The target is a HicA-family addiction module toxin from Acidithiobacillus: MNKREKLLAKAQMGAELSYSEFQTLLTQQGWRYSGHEGSHAKWVSPAGTRLMIQDSKGKAKRYQVRLFLKSLDKEVL

The starting design is an 82-residue minibinder: DEERRRLARELDQVEQEATGENEELAMEIHILIAEIIENANQLDEETIRRFRRRLRRIIRRFARKAPRLARRLLRIYRRFFQ

The two are predicted to dock like this:
């Protein structure tokens, strides 16, 4: 399993991601950073869907990863 | 719009506390913040009413599950929407 598939699978299993891993995962799925507002980093998908993510003491917040995964599922359709 | 960014910052404080206490509440606040930030330069009354309704709904939904945080959200609601 390549690195791209590894991070996605890790997130789908509900394993905790570092903030860096979450940023990498977003990039691997074609999302791009588009700025920030305070602690919220703005990201945009190839389809134009927007999400906000935050660094939580070096970790990704689990509910934000879940929102991202939910967004991926909608875009597959 | 600086007032909407101030609203988002105050809501962010509650989101941070909710993250460790009630993850469902943290998620709902996070989604609202994202919408406020995305529409920060739109001052139309419909957009403002939508934010008001969303925040009121969150407060009602969590009044019993997370009463301390819901009361903080209610104070924010009154400051920005009354």
């Amino acid at each position: 399993m390549n690195k791209r598939e590894k991070l996605l699978a890790k997130a789908q299993m509900g394993a905790e991601l570092s903030y860096s891993e979450f940023q990498t995962l977003l990039t691997q799925q074609g999302w791009r950073y588009s700025g920030h507002e305070g602690s919220h980093a703005k990201w945009v998908s190839p389809a134009g869907t927007r999400l906000m993510i935050q660094d939580s003491k070096g970790k990704a917040k689990r509910y934000q990863v879940r929102l991202f995964l939910k967004s991926l599922d909608k875009e597959v359709l | 719009d600086e007032e909407r960014r101030r609203l988002a910052r105050e809501l962010d404080q509650v989101e941070q506390e909710a993250t460790g206490e009630n993850e469902e509440l943290a998620m709902e606040i996070h989604i609202l913040i994202a919408e406020i930030i995305e529409n920060a330069n739109q001052l139309d009354e419909e957009t403002i009413r939508r934010f008001r309704r969303r925040l009121r709904r969150i407060i009602r939904r969590f009044a019993r599950k997370a009463p301390r945080l819901a009361r903080r959200l209610l104070r924010i609601y009154r400051r920005f929407f009354q």

The target site combines strand residues (Glu37, His40, Lys42, Arg50, Met52), loop residues (Ser39, Gln54, Lys61) and a helical stretch (Arg62, Tyr63, Gln64, Arg66, Leu67). The binder meets this partly basic, partly hydrophobic surface with its first two helices.

All structures and outcomes here are predictions rather than measurements, and real binding may differ. Each candidate changes the binder and is compared with the incumbent, the best design so far.

## Candidate 1

The changes p.Glu15Asp and p.Glu23Phe alter both helices. Binder Glu15 hydrogen-bonds to target His40 and Tyr63, while binder Glu23 lies against that tyrosine and pairs with target Arg66. Computed binding goes down sharply, and no reliable complex emerges. The shorter acid may fall short of its partners, and phenylalanine cannot form a salt bridge.

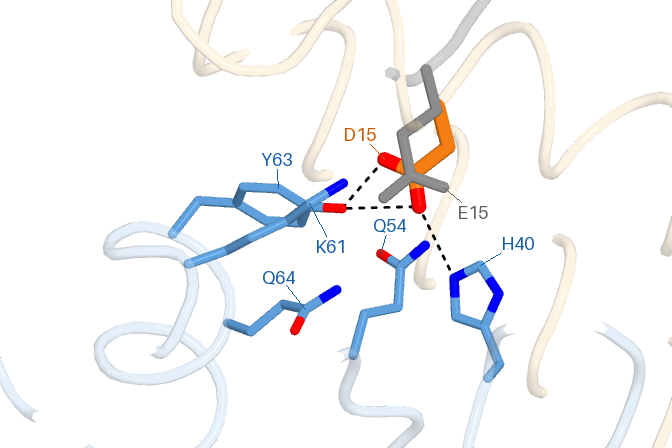
The change p.Glu15Asp, old side chain gray and new orange, with target residues including His40 and Tyr63 in blue. Dashes in these pictures mark polar contacts in a single prediction; the discussion ignores those that don't recur across predictions.

## Candidate 2

In helix 1, p.Asp12Tyr replaces an acid that hydrogen-bonds to target Ser39 and Gln54 and touches His40. In helix 2, p.Ile37Val shortens a side chain resting on target Glu37 and Met52. The pair is computed to be strongly unfavorable, leaving the binder's placement uncertain. Crowding by tyrosine or reduced packing by valine could be responsible.

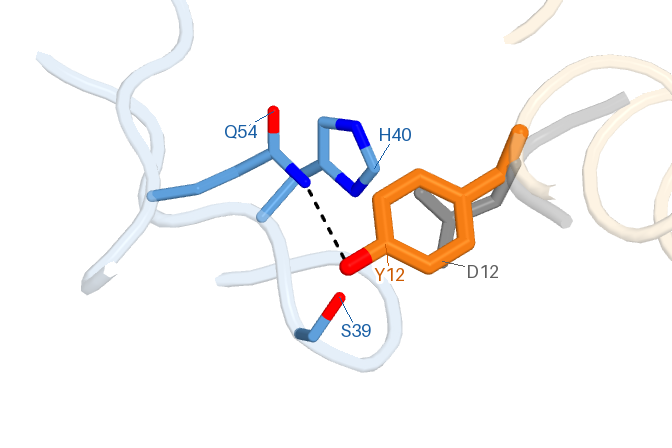
The change p.Asp12Tyr beside target Ser39, His40 and Gln54.

## Candidate 3

Here p.Asp12Gln alters the same partner of target Ser39 and Gln54, while p.Ile33His replaces a hydrophobic contact with target His40. The candidate is predicted to bind far worse. With no dependable pose, the longer amide and the polar ring both remain suspects.

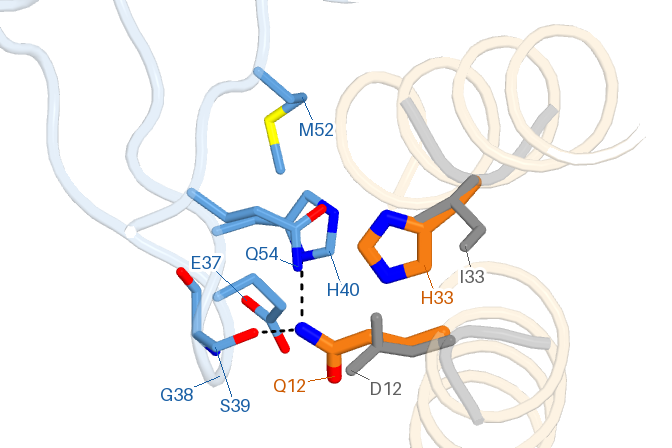
The changes p.Asp12Gln and p.Ile33His near target Ser39, His40, Met52 and Gln54.

## Candidate 4

The change p.Asp12Asn neutralizes the acid facing target Ser39, His40 and Gln54, and p.Ala34Gln enlarges a residue touching target Met52. The modelled interface deteriorates. Asparagine keeps the other contacts but loses target Ser39, while glutamine adds a hydrogen bond to the target Met52 backbone. That bond may not repay the cost of placing a polar group against methionine.

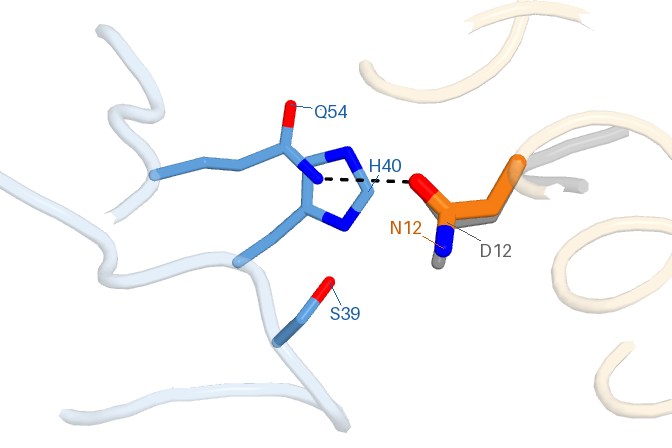
The change p.Asp12Asn with target Ser39, His40 and Gln54.

## Candidate 5

Both p.Thr19Ser and p.Ile37Ala trim side chains, the first touching target Lys61, the second target Glu37 and Met52. Computed binding goes down. Serine hydrogen-bonds to target Lys61 and Tyr63, and binder Arg4 replaces Arg5 in pairing with target Glu37, but alanine no longer reaches target Met52. Lost packing plausibly outweighs the polar gains.

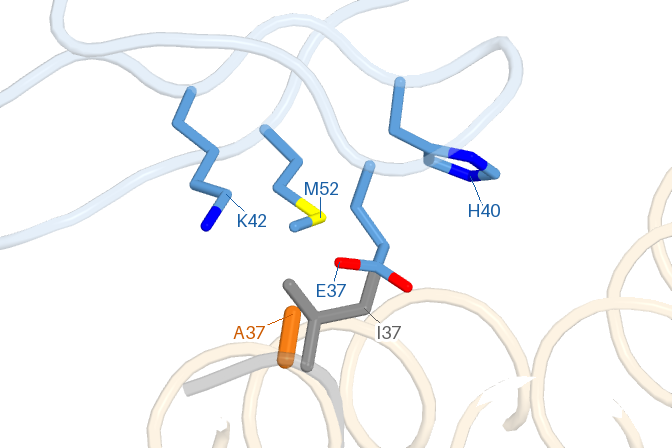
The change p.Ile37Ala among target Glu37, His40, Lys42 and Met52.

## Candidate 6

This candidate combines p.Gln16Phe and p.His30Asn. Binder Gln16 only grazes target Ser39, whereas binder His30 nestles among target Met52, Tyr63 and Gln64, hydrogen-bonding to Gln64 and the Met52 backbone. Predicted binding is far worse, with no convincing docking. Asparagine probably cannot reproduce the ring's combination of reach and packing.

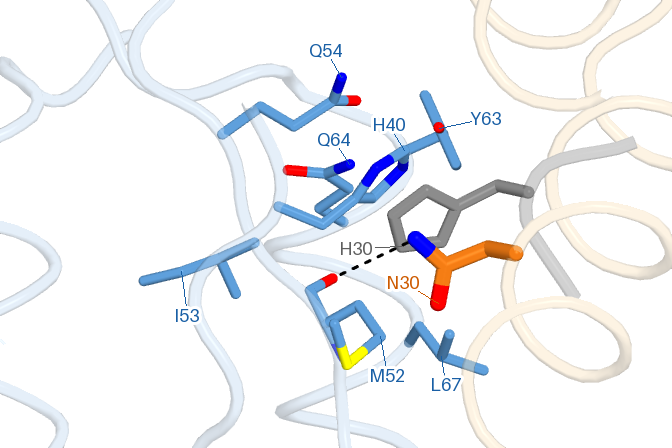
The change p.His30Asn near target Met52, Tyr63 and Gln64.

## Candidate 7

Now p.His30Asn, again facing target Met52, Tyr63 and Gln64, accompanies p.Arg4Ile, at a position without a stable contact. The combination is computed to be highly unfavorable, and the pose is again unresolved. The same result with different companions points toward the loss of histidine, although neither candidate isolates it.

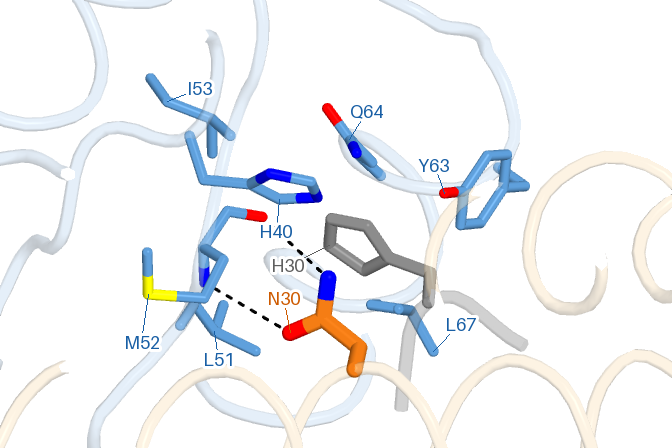
The change p.His30Asn with target His40, Met52, Tyr63, Gln64 and Leu67.

## Candidate 8

The change p.Ala8Ile enlarges a helix 1 residue with no lasting contact, and p.Met27Leu alters a helix 2 residue lying on target Tyr63 and Leu67. The modelled interface improves, and both changes enter the incumbent.

Isoleucine reaches target Glu37, whose salt bridge passes from binder Arg5 to Arg4, and leucine retains target Tyr63. Binder Thr19 and Ile37 gain packing against target Tyr63 and His40, respectively. A closer fit along both helices is a likely explanation, though neither change can be credited alone.

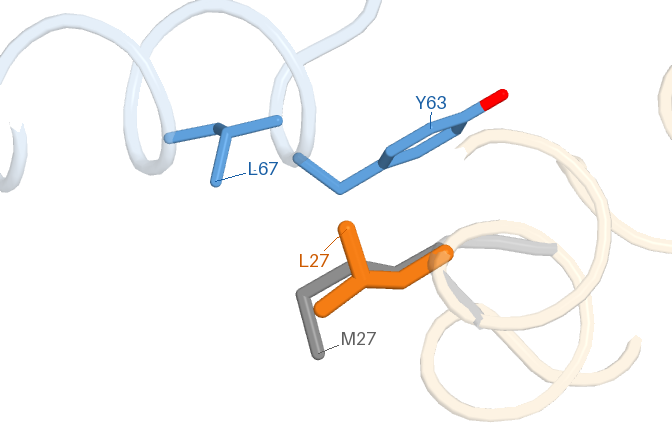
The change p.Met27Leu beside target Tyr63 and Leu67.

## Candidate 9

The changes p.Glu15Pro and p.Gln16Met affect helix 1 neighbors. The glutamate now hydrogen-bonds to target His40, Tyr63 and Gln64, while the glutamine brushes target Lys61. Computed binding drops steeply, and the binder cannot be placed reliably. Proline cannot supply those hydrogen bonds and probably distorts the helix.

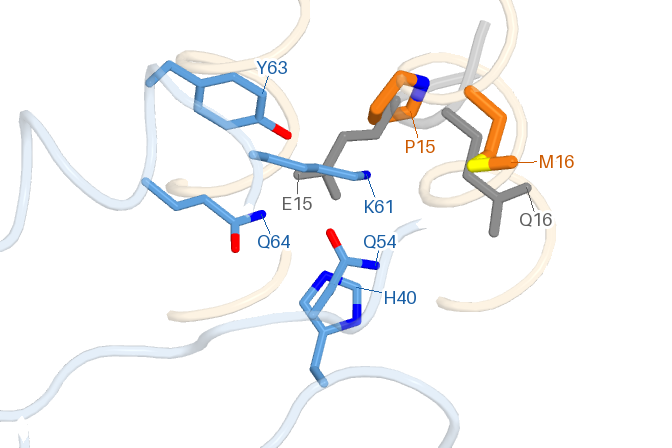
The changes p.Glu15Pro and p.Gln16Met, laid onto the earlier design's pose, near target His40, Lys61 and Tyr63.

## Candidate 10

With p.Glu15Lys and p.Glu23Gln, the binder exchanges the acid bonded to target His40, Tyr63 and Gln64 and the acid paired with target Arg66. It is predicted to bind much worse and has no trustworthy pose. Reversing one charge and removing another likely suits this basic patch poorly.

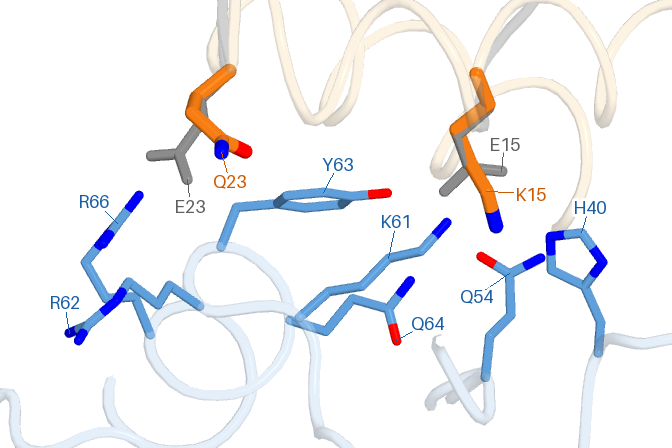
The changes p.Glu15Lys and p.Glu23Gln, overlaid on the earlier design's pose, near target His40, Tyr63 and Arg66.

## Candidate 11

The change p.Arg4Leu replaces the salt-bridge partner of target Glu37, and p.Ala26Ser adds a hydroxyl to a methyl group resting on target Tyr63. The modelled interface deteriorates severely, leaving no well-defined arrangement. Either the missing charge pair or new polarity against the aromatic ring could explain this.

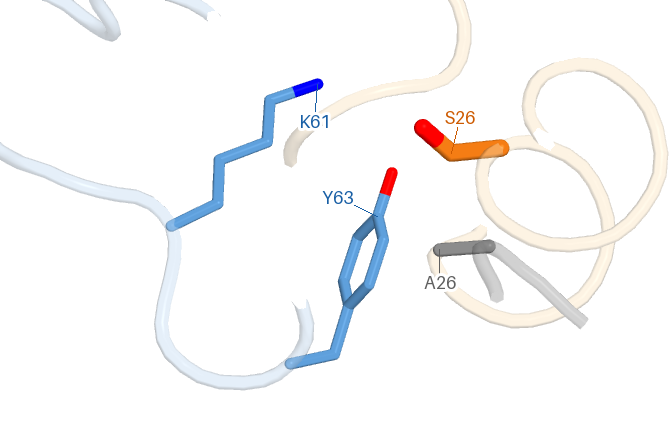
The change p.Ala26Ser beside target Lys61 and Tyr63.

## Candidate 12

Arginine enters through p.Glu15Arg, at the acid bonded to target His40, Tyr63 and Gln64, and p.Ile33Arg, at the isoleucine against target His40. Computed binding falls a long way, and no credible complex forms. Long cationic side chains may crowd the histidine and repel target Lys61.

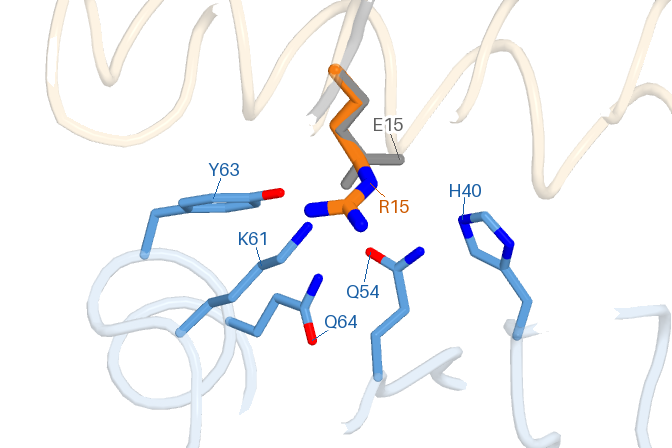
The change p.Glu15Arg, superposed on the earlier design's pose, with target His40, Lys61 and Tyr63.

## Candidate 13

Neither p.Asp1Asn, at the amino terminus, nor p.Ile31Leu, in helix 2, replaces a residue in steady contact with the target. Together they are computed to be favorable and are carried forward. Leucine just reaches target Leu67. Binder Glu15 trades its bond to target Gln64 for a salt bridge with Lys61, and binder Ile37 meets target Lys42. These small shifts do not clearly explain the gain.

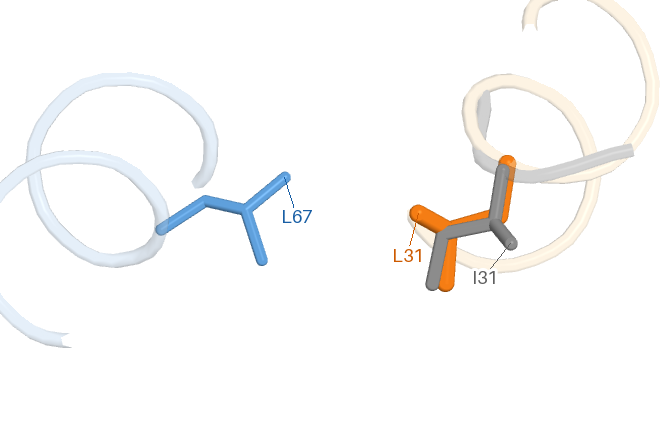
The change p.Ile31Leu beside target Leu67.

## Candidate 14

Here p.Ala26Ser returns, at the contact with target Tyr63, alongside p.Ile33Val, at the contact with target His40. The candidate is predicted to bind far worse. Valine still touches the histidine, but serine only skims target Lys61 and Tyr63. Despite new contacts elsewhere, binder Glu15 loses its hydrogen bond to the tyrosine and binder Thr19 its packing there. Together with candidate 11, this suggests that a hydroxyl at position 26 unsettles the fit around the ring.

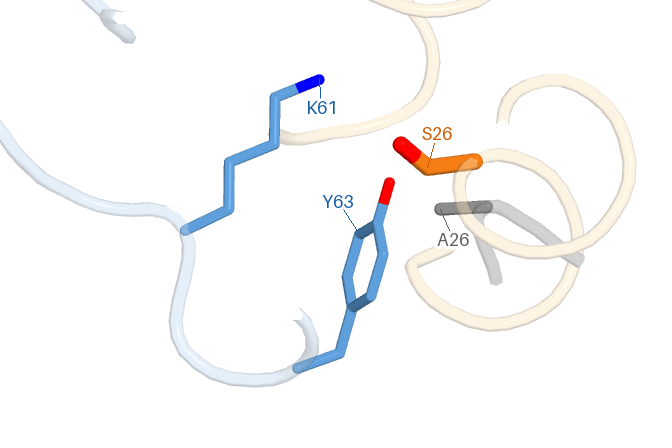
The change p.Ala26Ser with target Lys61 and Tyr63.

## Candidate 15

The change p.Asp12Ser shortens the residue contacting target Ser39, His40 and Gln54, while p.Gln16Asp puts an acid where glutamine brushes target Lys61. Computed binding goes up, and this becomes the incumbent. Serine makes only glancing contacts, while binder Asp16 takes over the salt bridge to target Lys61 from binder Glu15. The hydrogen bonds at position 12 thus appear dispensable here, perhaps because the negative charge is better placed one helical turn along.

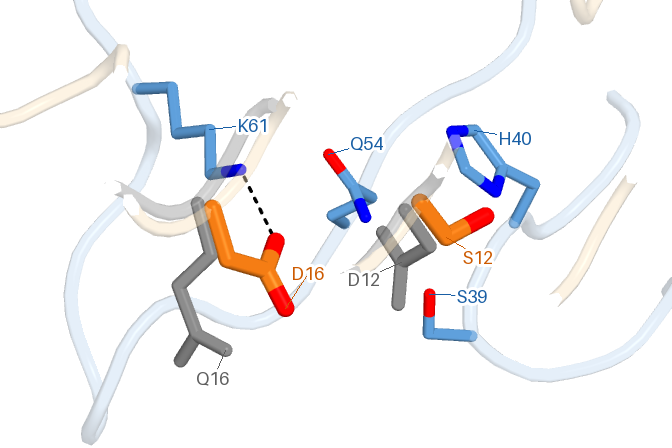
The changes p.Asp12Ser and p.Gln16Asp with target Ser39, His40, Gln54 and Lys61.

## Candidate 16

This candidate joins p.Glu15Asn, at the hydrogen-bond partner of target His40 and Tyr63, with p.Leu31Thr, at a light contact with target Leu67. The modelled interface deteriorates greatly. Asparagine bonds to target Lys61 and Tyr63 but misses His40, threonine makes no persistent contact, and binder Ile8 leaves target Glu37. As with earlier replacements, position 15 seems to need both length and charge.

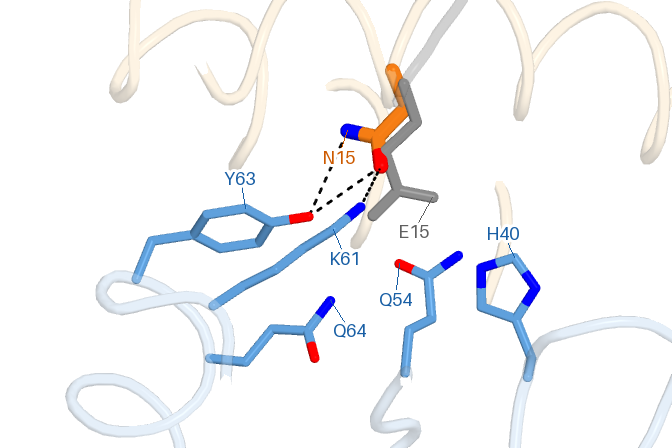
The change p.Glu15Asn near target His40, Lys61 and Tyr63.

## Candidate 17

Acids enter through p.Thr19Glu, where threonine contacts target Lys61 and Tyr63, and p.His30Asp, where histidine spans target Met52, Tyr63 and Gln64. The pair is computed to be very unfavorable. Glutamate forms a salt bridge with target Lys61, but aspartate loses both the packing and the backbone hydrogen bond at target Met52. That loss probably dominates, consistent with the asparagine candidates at position 30.

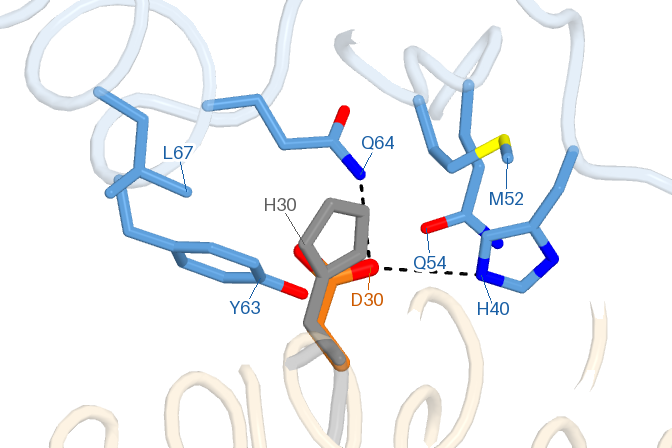
The change p.His30Asp near target Met52, Tyr63 and Gln64.

## What the target favors

Candidate 15 is the best design and is predicted to bind far better than the start. It carries p.Asp1Asn, p.Ala8Ile, p.Asp12Ser, p.Gln16Asp, p.Met27Leu and p.Ile31Leu.

Its sequence is: NEERRRLIRELSQVEDEATGENEELALEIHLLIAEIIENANQLDEETIRRFRRRLRRIIRRFARKAPRLARRLLRIYRRFFQ

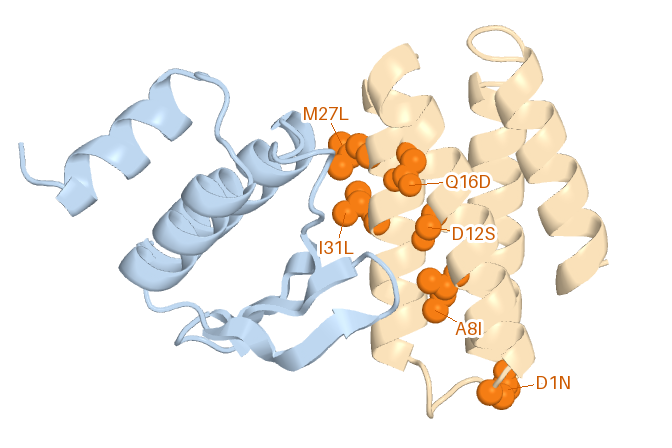
The final complex, target pale blue and binder pale orange, with side chains that differ from the start as orange spheres.

Because changes come in pairs, individual preferences remain inferences. The predictions favor histidine at binder position 30, linking the target Met52 backbone to Gln64, and glutamate at 15, reaching target His40 and Tyr63. Around that tyrosine they favor close packing by binder Thr19, Ala26 and Leu27. Isoleucines at binder positions 8, 33 and 37 cover the target's strand residues Glu37, His40 and Met52. Complementary charges complete the interface, with binder Arg4, Asp16 and Glu23 facing target Glu37, Lys61 and Arg66, respectively.

The predictions disfavor shortening or reversing the acid at binder position 15, replacing the ring at 30, adding polarity at 26 or 33, and trimming the isoleucines at 33 and 37. Position 12 accepts a small serine, at least alongside Asp16. An added hydrogen bond or salt bridge is not expected to compensate for lost packing around target Met52 and Tyr63.